The target is RNA polymerase subunit sigma-70 from Bacteroidota, or possibly one domain of it. Sigma factors direct bacterial RNA polymerase to promoters.

The site is mostly helical, with leucines, isoleucines and tyrosines lying among charged side chains.

Target sequence: MVGKEEKFKLLVEDNKGKLLRICRYYAPSIEDQKDMYQEILINIWKSLDSFRGESKIDTWIYRIAVNTSLGFAGKQYKRMKLNVDIETRNLSAILIEDKDDYKIKEDQLQQLQTELNQLNVIDKALIGLVLEDISTKEIADIIGITEPNVRVKIHRIKETLRTKMKGGQHE

The starting design, a 68-residue minibinder: SREERREEFRIAARRLLRAFFGDEITEEQREEFDEQIERFIDRFLDAGIGILDGVLRVVFPFMYKLSQ

In silico complex, binder last:
């Protein structure tokens, strides 16, 4: 029987690429990626003895990594609210420099930036899981909502951003 | 490395476009999207924001442009 330390090493080694990718998706900065990764490893270790086989081991690791990353990002977003004008100006400057290439009016670009900045941590988690090709059923399990709610949230994210920019595309 | 981060950005951006808008775009529009990625990728990486935030800011303005 493999001991806890060896089981942990194997799980981390087998999933290192995925864990680092999660950190790069969600961490506010490169410096935060390292801290986020270490926190994920700690939480995997803490949770290893309590795994009951309720899900596949890979799904279980993914749940820990995403939930840890969301908690980490939520703490950073709370601090970032105190500096929100600085972050908004930096992101807006990137797009404003090239607004003519997008053929988008400046006020519409600002509205899009406002909507993107208001996506909550749960919405970003859901989008990141979609990017990893996680099924809607597994996304529901990871986030802790129903599968129909996952589908509704995905549709609403797409529709809200398109509707705010265009007022509804009819074709 | 920087090139690895660029490739990860490209993959994430293409996956997001496909996942949210894959039935709404042509192959020609997908190629145009690849050009938009290359125009912004280094600027978003240099801004120090997370890849997901940067990818969203390439994908959604592009889809708005196509909708006009």

All structures and binding changes here are computed, with nothing measured at the bench. Each mutant is built on, and compared with, the best design so far, called the parent. Mutations are always in the binder.

Is the D53R mutant going to bind the target worse?

Prediction: Yes, worse. D53, in the binder's helix 3, only grazes target Y77, and with arginine there the binder cannot be placed reliably. So faint a contact doesn't explain the loss. The parent stays.

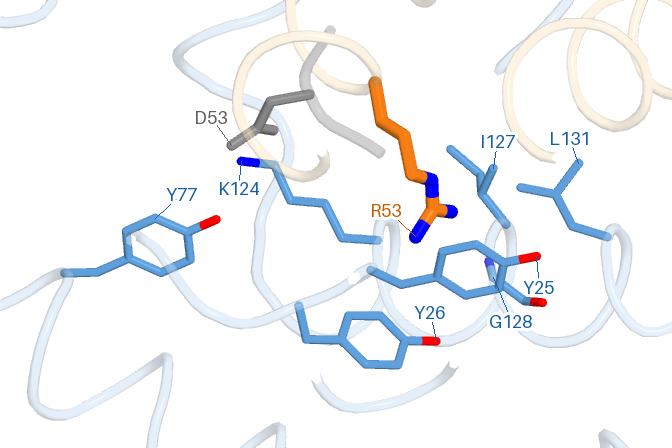
D53R overlaid on the parent's pose near target Y77 and K124, with the old side chain gray, the new one orange and target residues blue. In every panel, a dashed line is a polar contact in that particular model; some don't hold up in repeat predictions, and the text doesn't count them.

What's the call on R57M: keep, cut, or indifferent?

Prediction: Indifferent; binding is flat. In helix 3, R57 lies against target L91 and L116 and hydrogen-bonds to Q113 and N117. Methionine gives up the hydrogen bonds but touches both leucines, while binder F21 and F60 pick up target L161 and L116. The nonpolar gains may offset the polar losses. The mutation is not carried forward.

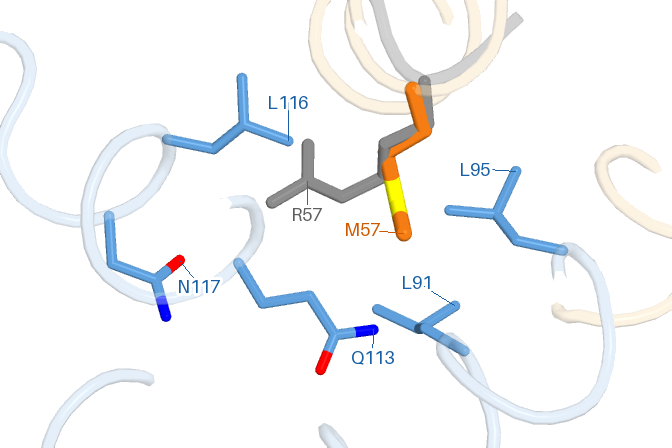
R57M among target L91, Q113, L116 and N117.

Should L52Q be avoided?

Prediction: Yes, binding drops. L52 in helix 3 nestles among target Y25, Y26, K124, I127 and L131, whereas the mutant has no dependable pose. A polar amide probably suits this largely greasy patch poorly.

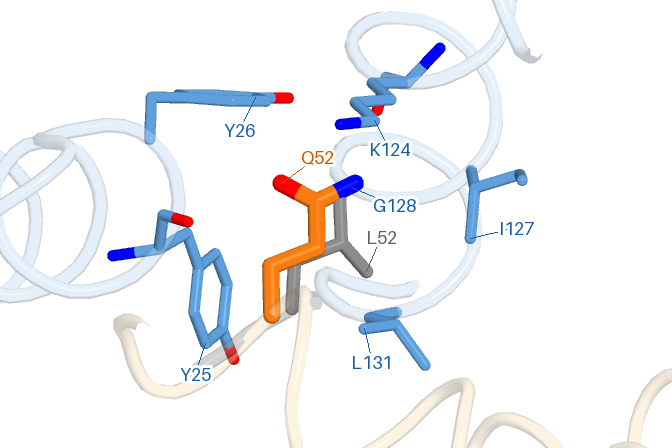
L52Q on the parent's pose, with target Y25, Y26, I127 and L131.

What happens to binding when the binder carries E8R, A19G and D53F?

Prediction: It probably deteriorates. In the parent's helix 1, E8 forms a salt bridge with target R24 and touches R21, and A19 skims target V130. D53 grazes target Y77. The mutant's placement is uncertain. Arginine facing arginines could be repelled, and glycine could loosen the helix, but no single mutation can be blamed. All three are dropped.

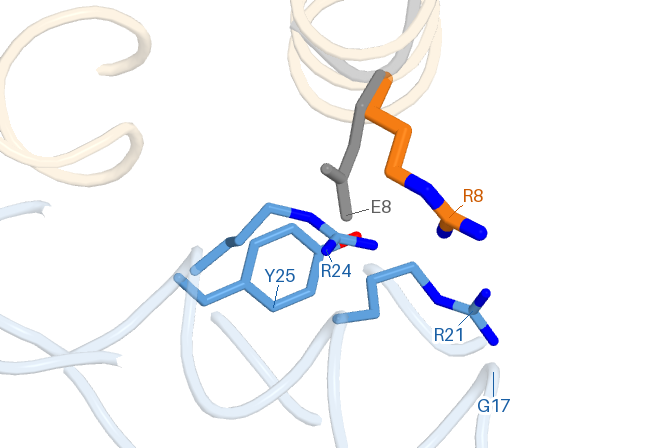
E8R superimposed on the parent's pose beside target R21 and R24.

Will a mutant with E8Q, L16Y and G50L bind worse?

Prediction: Yes, worse, and it finds no clear binding position. Glutamine removes the charge that pairs with target R24. Tyrosine enlarges the helix 1 leucine resting on target L131, and leucine replaces a loop glycine that skirts target R24, Y25, A27 and P28. Their effects can't be separated here, and the parent stands.

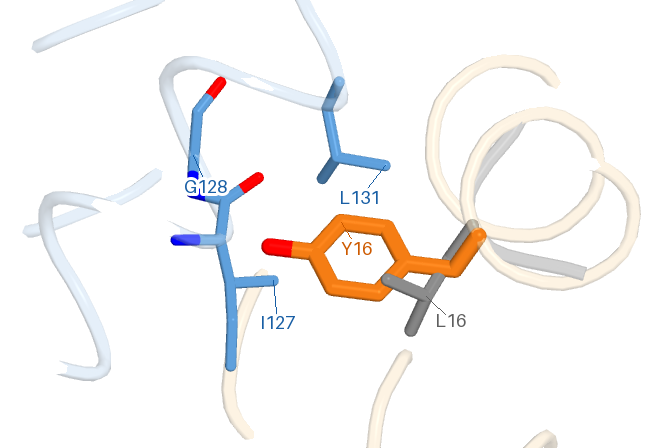
L16Y on the parent's pose near target I127, G128 and L131.

Keep, cut, or indifferent on G50T?

Prediction: Keep; binding improves greatly. Where the loop glycine hardly reaches the target, threonine hydrogen-bonds to the backbone of target Y25 and fits against Y25, Y26, A27 and P28. Its small side chain, carrying both a hydroxyl and a methyl, seems to fill unused space while satisfying a backbone polar group. This is the new parent.

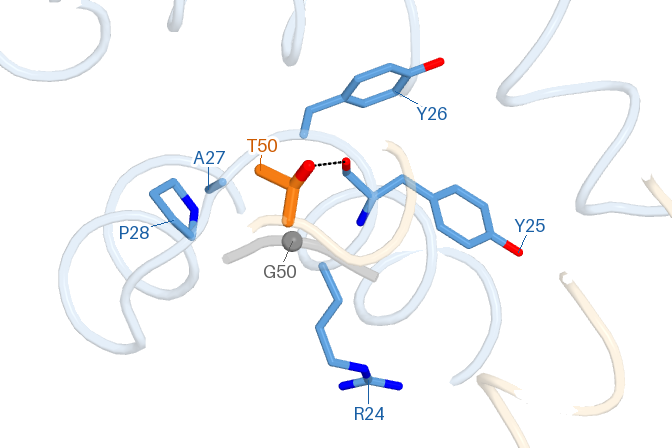
G50T beside target Y25, Y26, A27 and P28.

Should the combination of F20Q, R43I and G48H be avoided?

Prediction: Yes, binding drops sharply. In the parent, F20 of helix 1 sits against target I154, I157 and K158, R43 of helix 2 leans on target I94, and loop residue G48 brushes target P28 and E87. No trustworthy pose emerges for the mutant. Taking an aromatic ring out of a hydrophobic patch is a plausible cause, though it isn't tested alone.

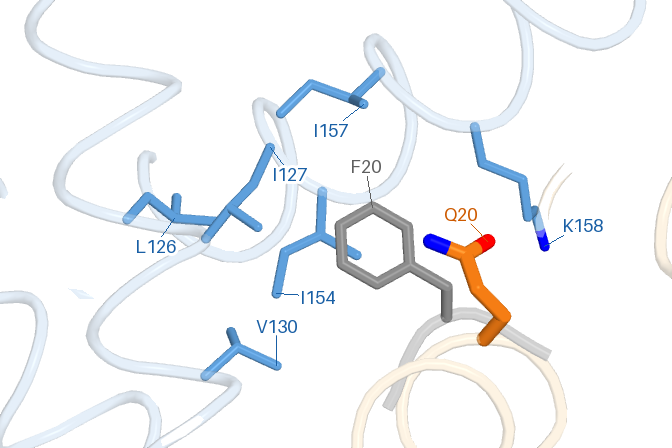
F20Q overlaid on the parent's pose, with target I154, I157 and K158.

What happens to binding with L16Y alone?

Prediction: It probably deteriorates badly. L16 rests on target L131, and the tyrosine mutant cannot be positioned with confidence. The larger ring and its hydroxyl may not fit where leucine does, so leucine stays.

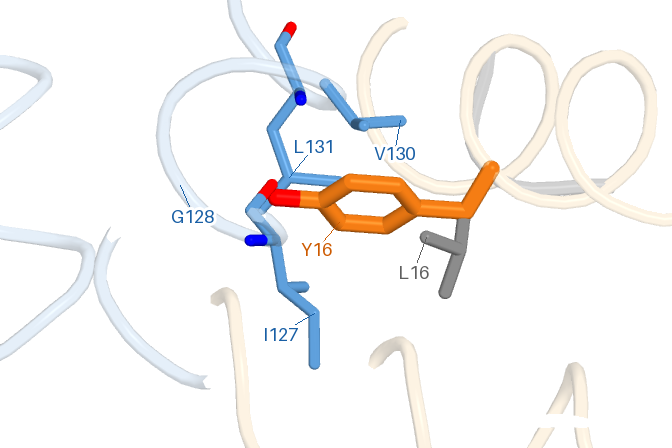
L16Y on the parent's pose beside target I127, V130 and L131.

Is L52F going to bind worse?

Prediction: Yes, far worse. In this parent, L52 shares a backbone hydrogen bond with target Y25 and tucks its side chain against Y26 and I127. Phenylalanine leaves the pose unresolved and is discarded. Since glutamine also loses, the position appears to need the right shape as well as hydrophobicity.

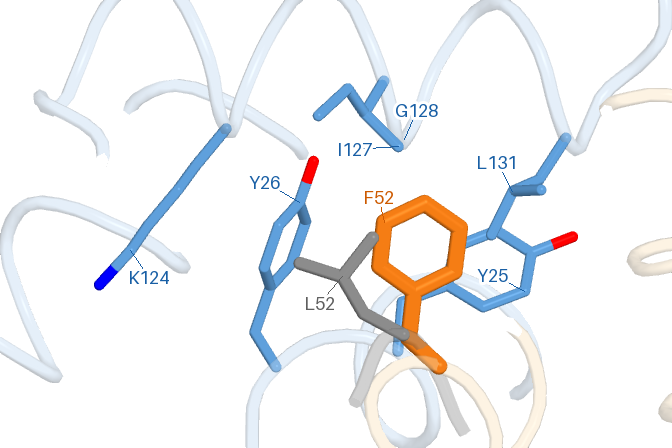
L52F superimposed on the parent's pose among target Y25, Y26 and I127.

What's the call on D53R, now that the parent carries T50?

Prediction: Cut; binding worsens greatly. D53 has no consistent target partner here, and the mutant has no reliable pose, so the contacts offer no explanation.

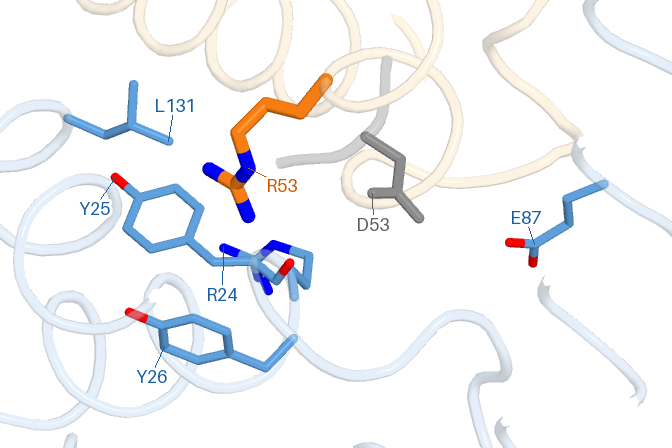
D53R on the parent's pose near target R24, Y25, Y26 and E87.

Should the trio Q36I, R57I and P61L be avoided?

Prediction: No, it boosts binding. In helix 2, I36 touches target Y102 as glutamine does in the parent. I57 holds on to target L91 but loses Q113, L116 and the hydrogen bond to N117. Position 61, in helix 3, trades target Y102 and L112 for L95.

Elsewhere, binder F21 gains target L161, binder L52 gains target K124, and binder R43 hydrogen-bonds to the backbone of target I94. Binder A12 loses target L131, and binder I49 loses target E87 and L91. Replacing a proline may steady helix 3, but the credit belongs to the set, which becomes the parent.

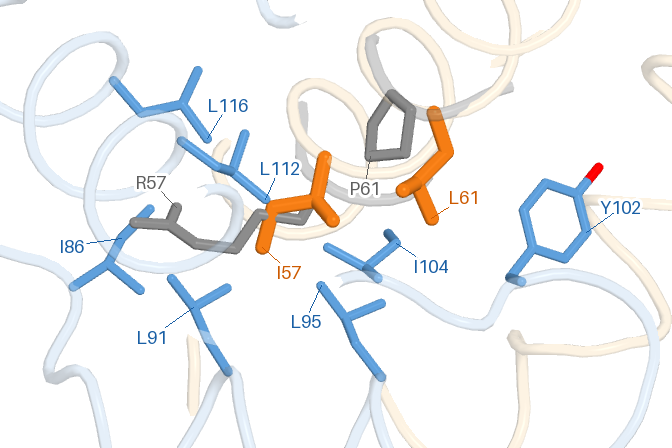
R57I and P61L with target L91, L95, Y102, L112 and L116.

What does L16E do to binding?

Prediction: It probably deteriorates a great deal. A carboxylate replaces the leucine next to target L131, and the binder no longer settles into a clear position. Putting a charge against a nonpolar surface is likely costly. Leucine stays again.

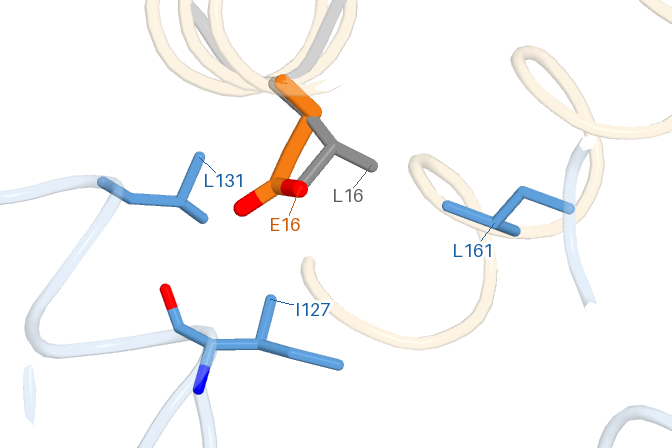
L16E overlaid on the parent's pose near target I127, L131 and L161.

Will D53R bind worse on the parent carrying I36, T50, I57 and L61?

Prediction: No, far better. In this parent D53 forms a salt bridge with target K124. Arginine instead pairs with target E87, lies along L116 and hydrogen-bonds to N117. Binder A12 regains target L131, and binder R5 comes up against target R24 despite their like charges. Binder L16 loses target L131, and binder F21 loses target L161 and R162.

Why the reversal? Both earlier parents have R57, which already engages target L116 and N117. Removing it may free that spot and spare R53 a positive neighbor, although Q36I and P61L could matter too. D53R is carried forward.

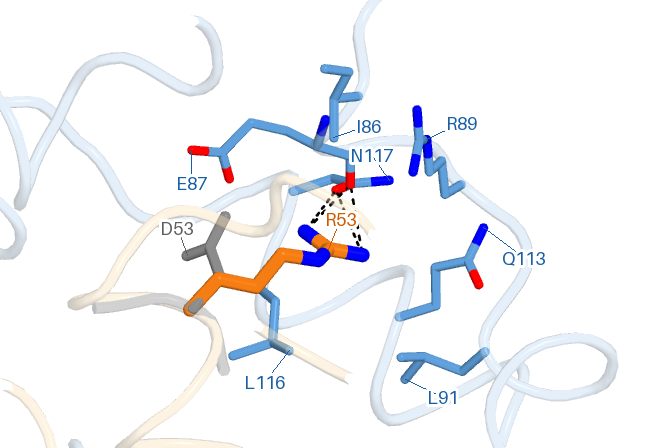
D53R with target E87, L116 and N117.

Keep, cut, or indifferent on E8Y?

Prediction: Cut; binding worsens. Tyrosine still touches target R21 but loses R24, salt bridge included. Binder R5 also leaves target R24, and binder T50 leaves target Y26. This pair of arginines seems to prefer an acidic partner.

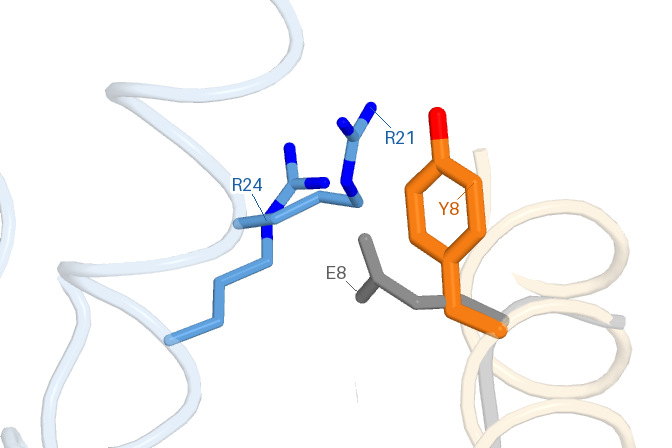
E8Y beside target R21 and R24.

Should F40Y be avoided?

Prediction: Not necessarily; it's neutral. F40 in helix 2 meets target L95, D98 and Y102, and tyrosine retains L95 and Y102. Binder F44 gains target L95 as binder F20 loses target L161. The ring probably does the work with or without a hydroxyl. The parent keeps F40.

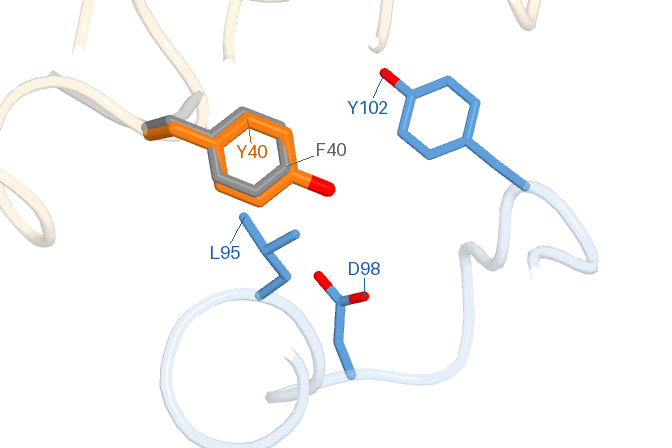
F40Y among target L95, D98 and Y102.

What happens to binding when the binder carries A47G?

Prediction: It probably stays level. A47, at the end of helix 2, only brushes target I86, R89 and I94. Glycine makes a backbone hydrogen bond to target N90, and binder T50 recovers its bond to the backbone of target Y25, which this parent lacks. Added flexibility may cancel those gains. Alanine stays.

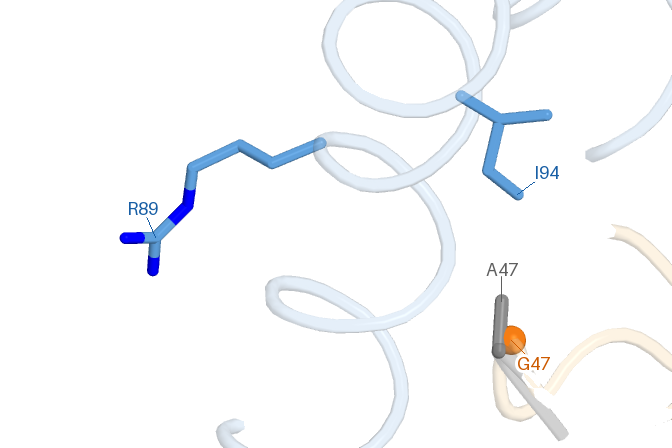
A47G near target R89 and I94.

Is the G48V mutant going to bind worse?

Prediction: No, about equally. The loop glycine skims target P28 and I86. Valine presses against both, adds target S29 and makes a backbone hydrogen bond to N90. Binder R39 and F40 gain contacts with target D101 and I94, and binder R43 gains a salt bridge to target E97. The contacts don't explain why this brings no benefit, and the parent is unchanged.

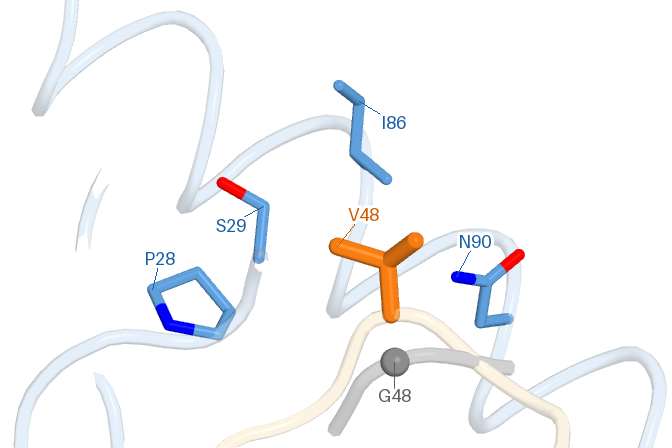
G48V with target P28, S29, I86 and N90.

The best design overall carries Q36I, G50T, D53R, R57I and P61L, and is predicted to bind far better than the start.

Final sequence: SREERREEFRIAARRLLRAFFGDEITEEQREEFDEIIERFIDRFLDAGITILRGVLIVVFLFMYKLSQ

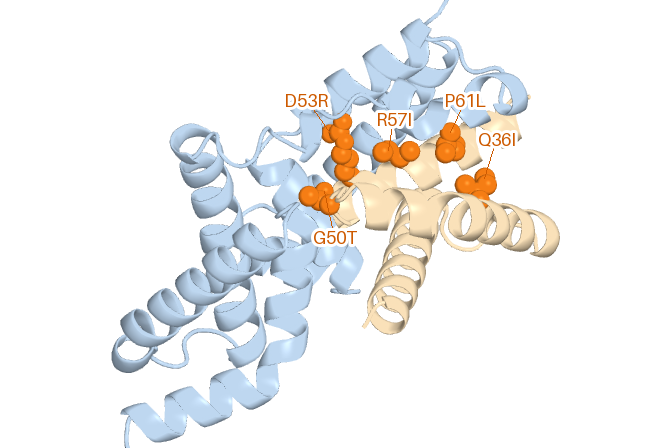
The final complex, with the target pale blue, the binder pale orange and the side chains that differ from the start as orange spheres.

So what does this target want from a binder? The predictions favor closely fitted hydrophobic side chains. That means leucine at binder position 52, against target Y26 and I127, and leucine at 16, even though its contact with target L131 is absent from the final model. Binder F20 covers target I154 and I157, though it is only tested alongside other mutations. At 40, either phenylalanine or tyrosine suits target L95 and Y102.

Around these, the predictions favor a few well-placed polar groups: glutamate at 8 for target R24, threonine at 50 against target Y26 to P28, and arginine at 53 for target E87 and N117. That arginine helps only in the design that also has I36, I57 and L61. The predictions argue against adding it without them, and against glutamine or phenylalanine at 52, tyrosine or glutamate at 16, and giving up the acid at 8. The extra contacts from mutations at 47 and 48 bring no predicted gain.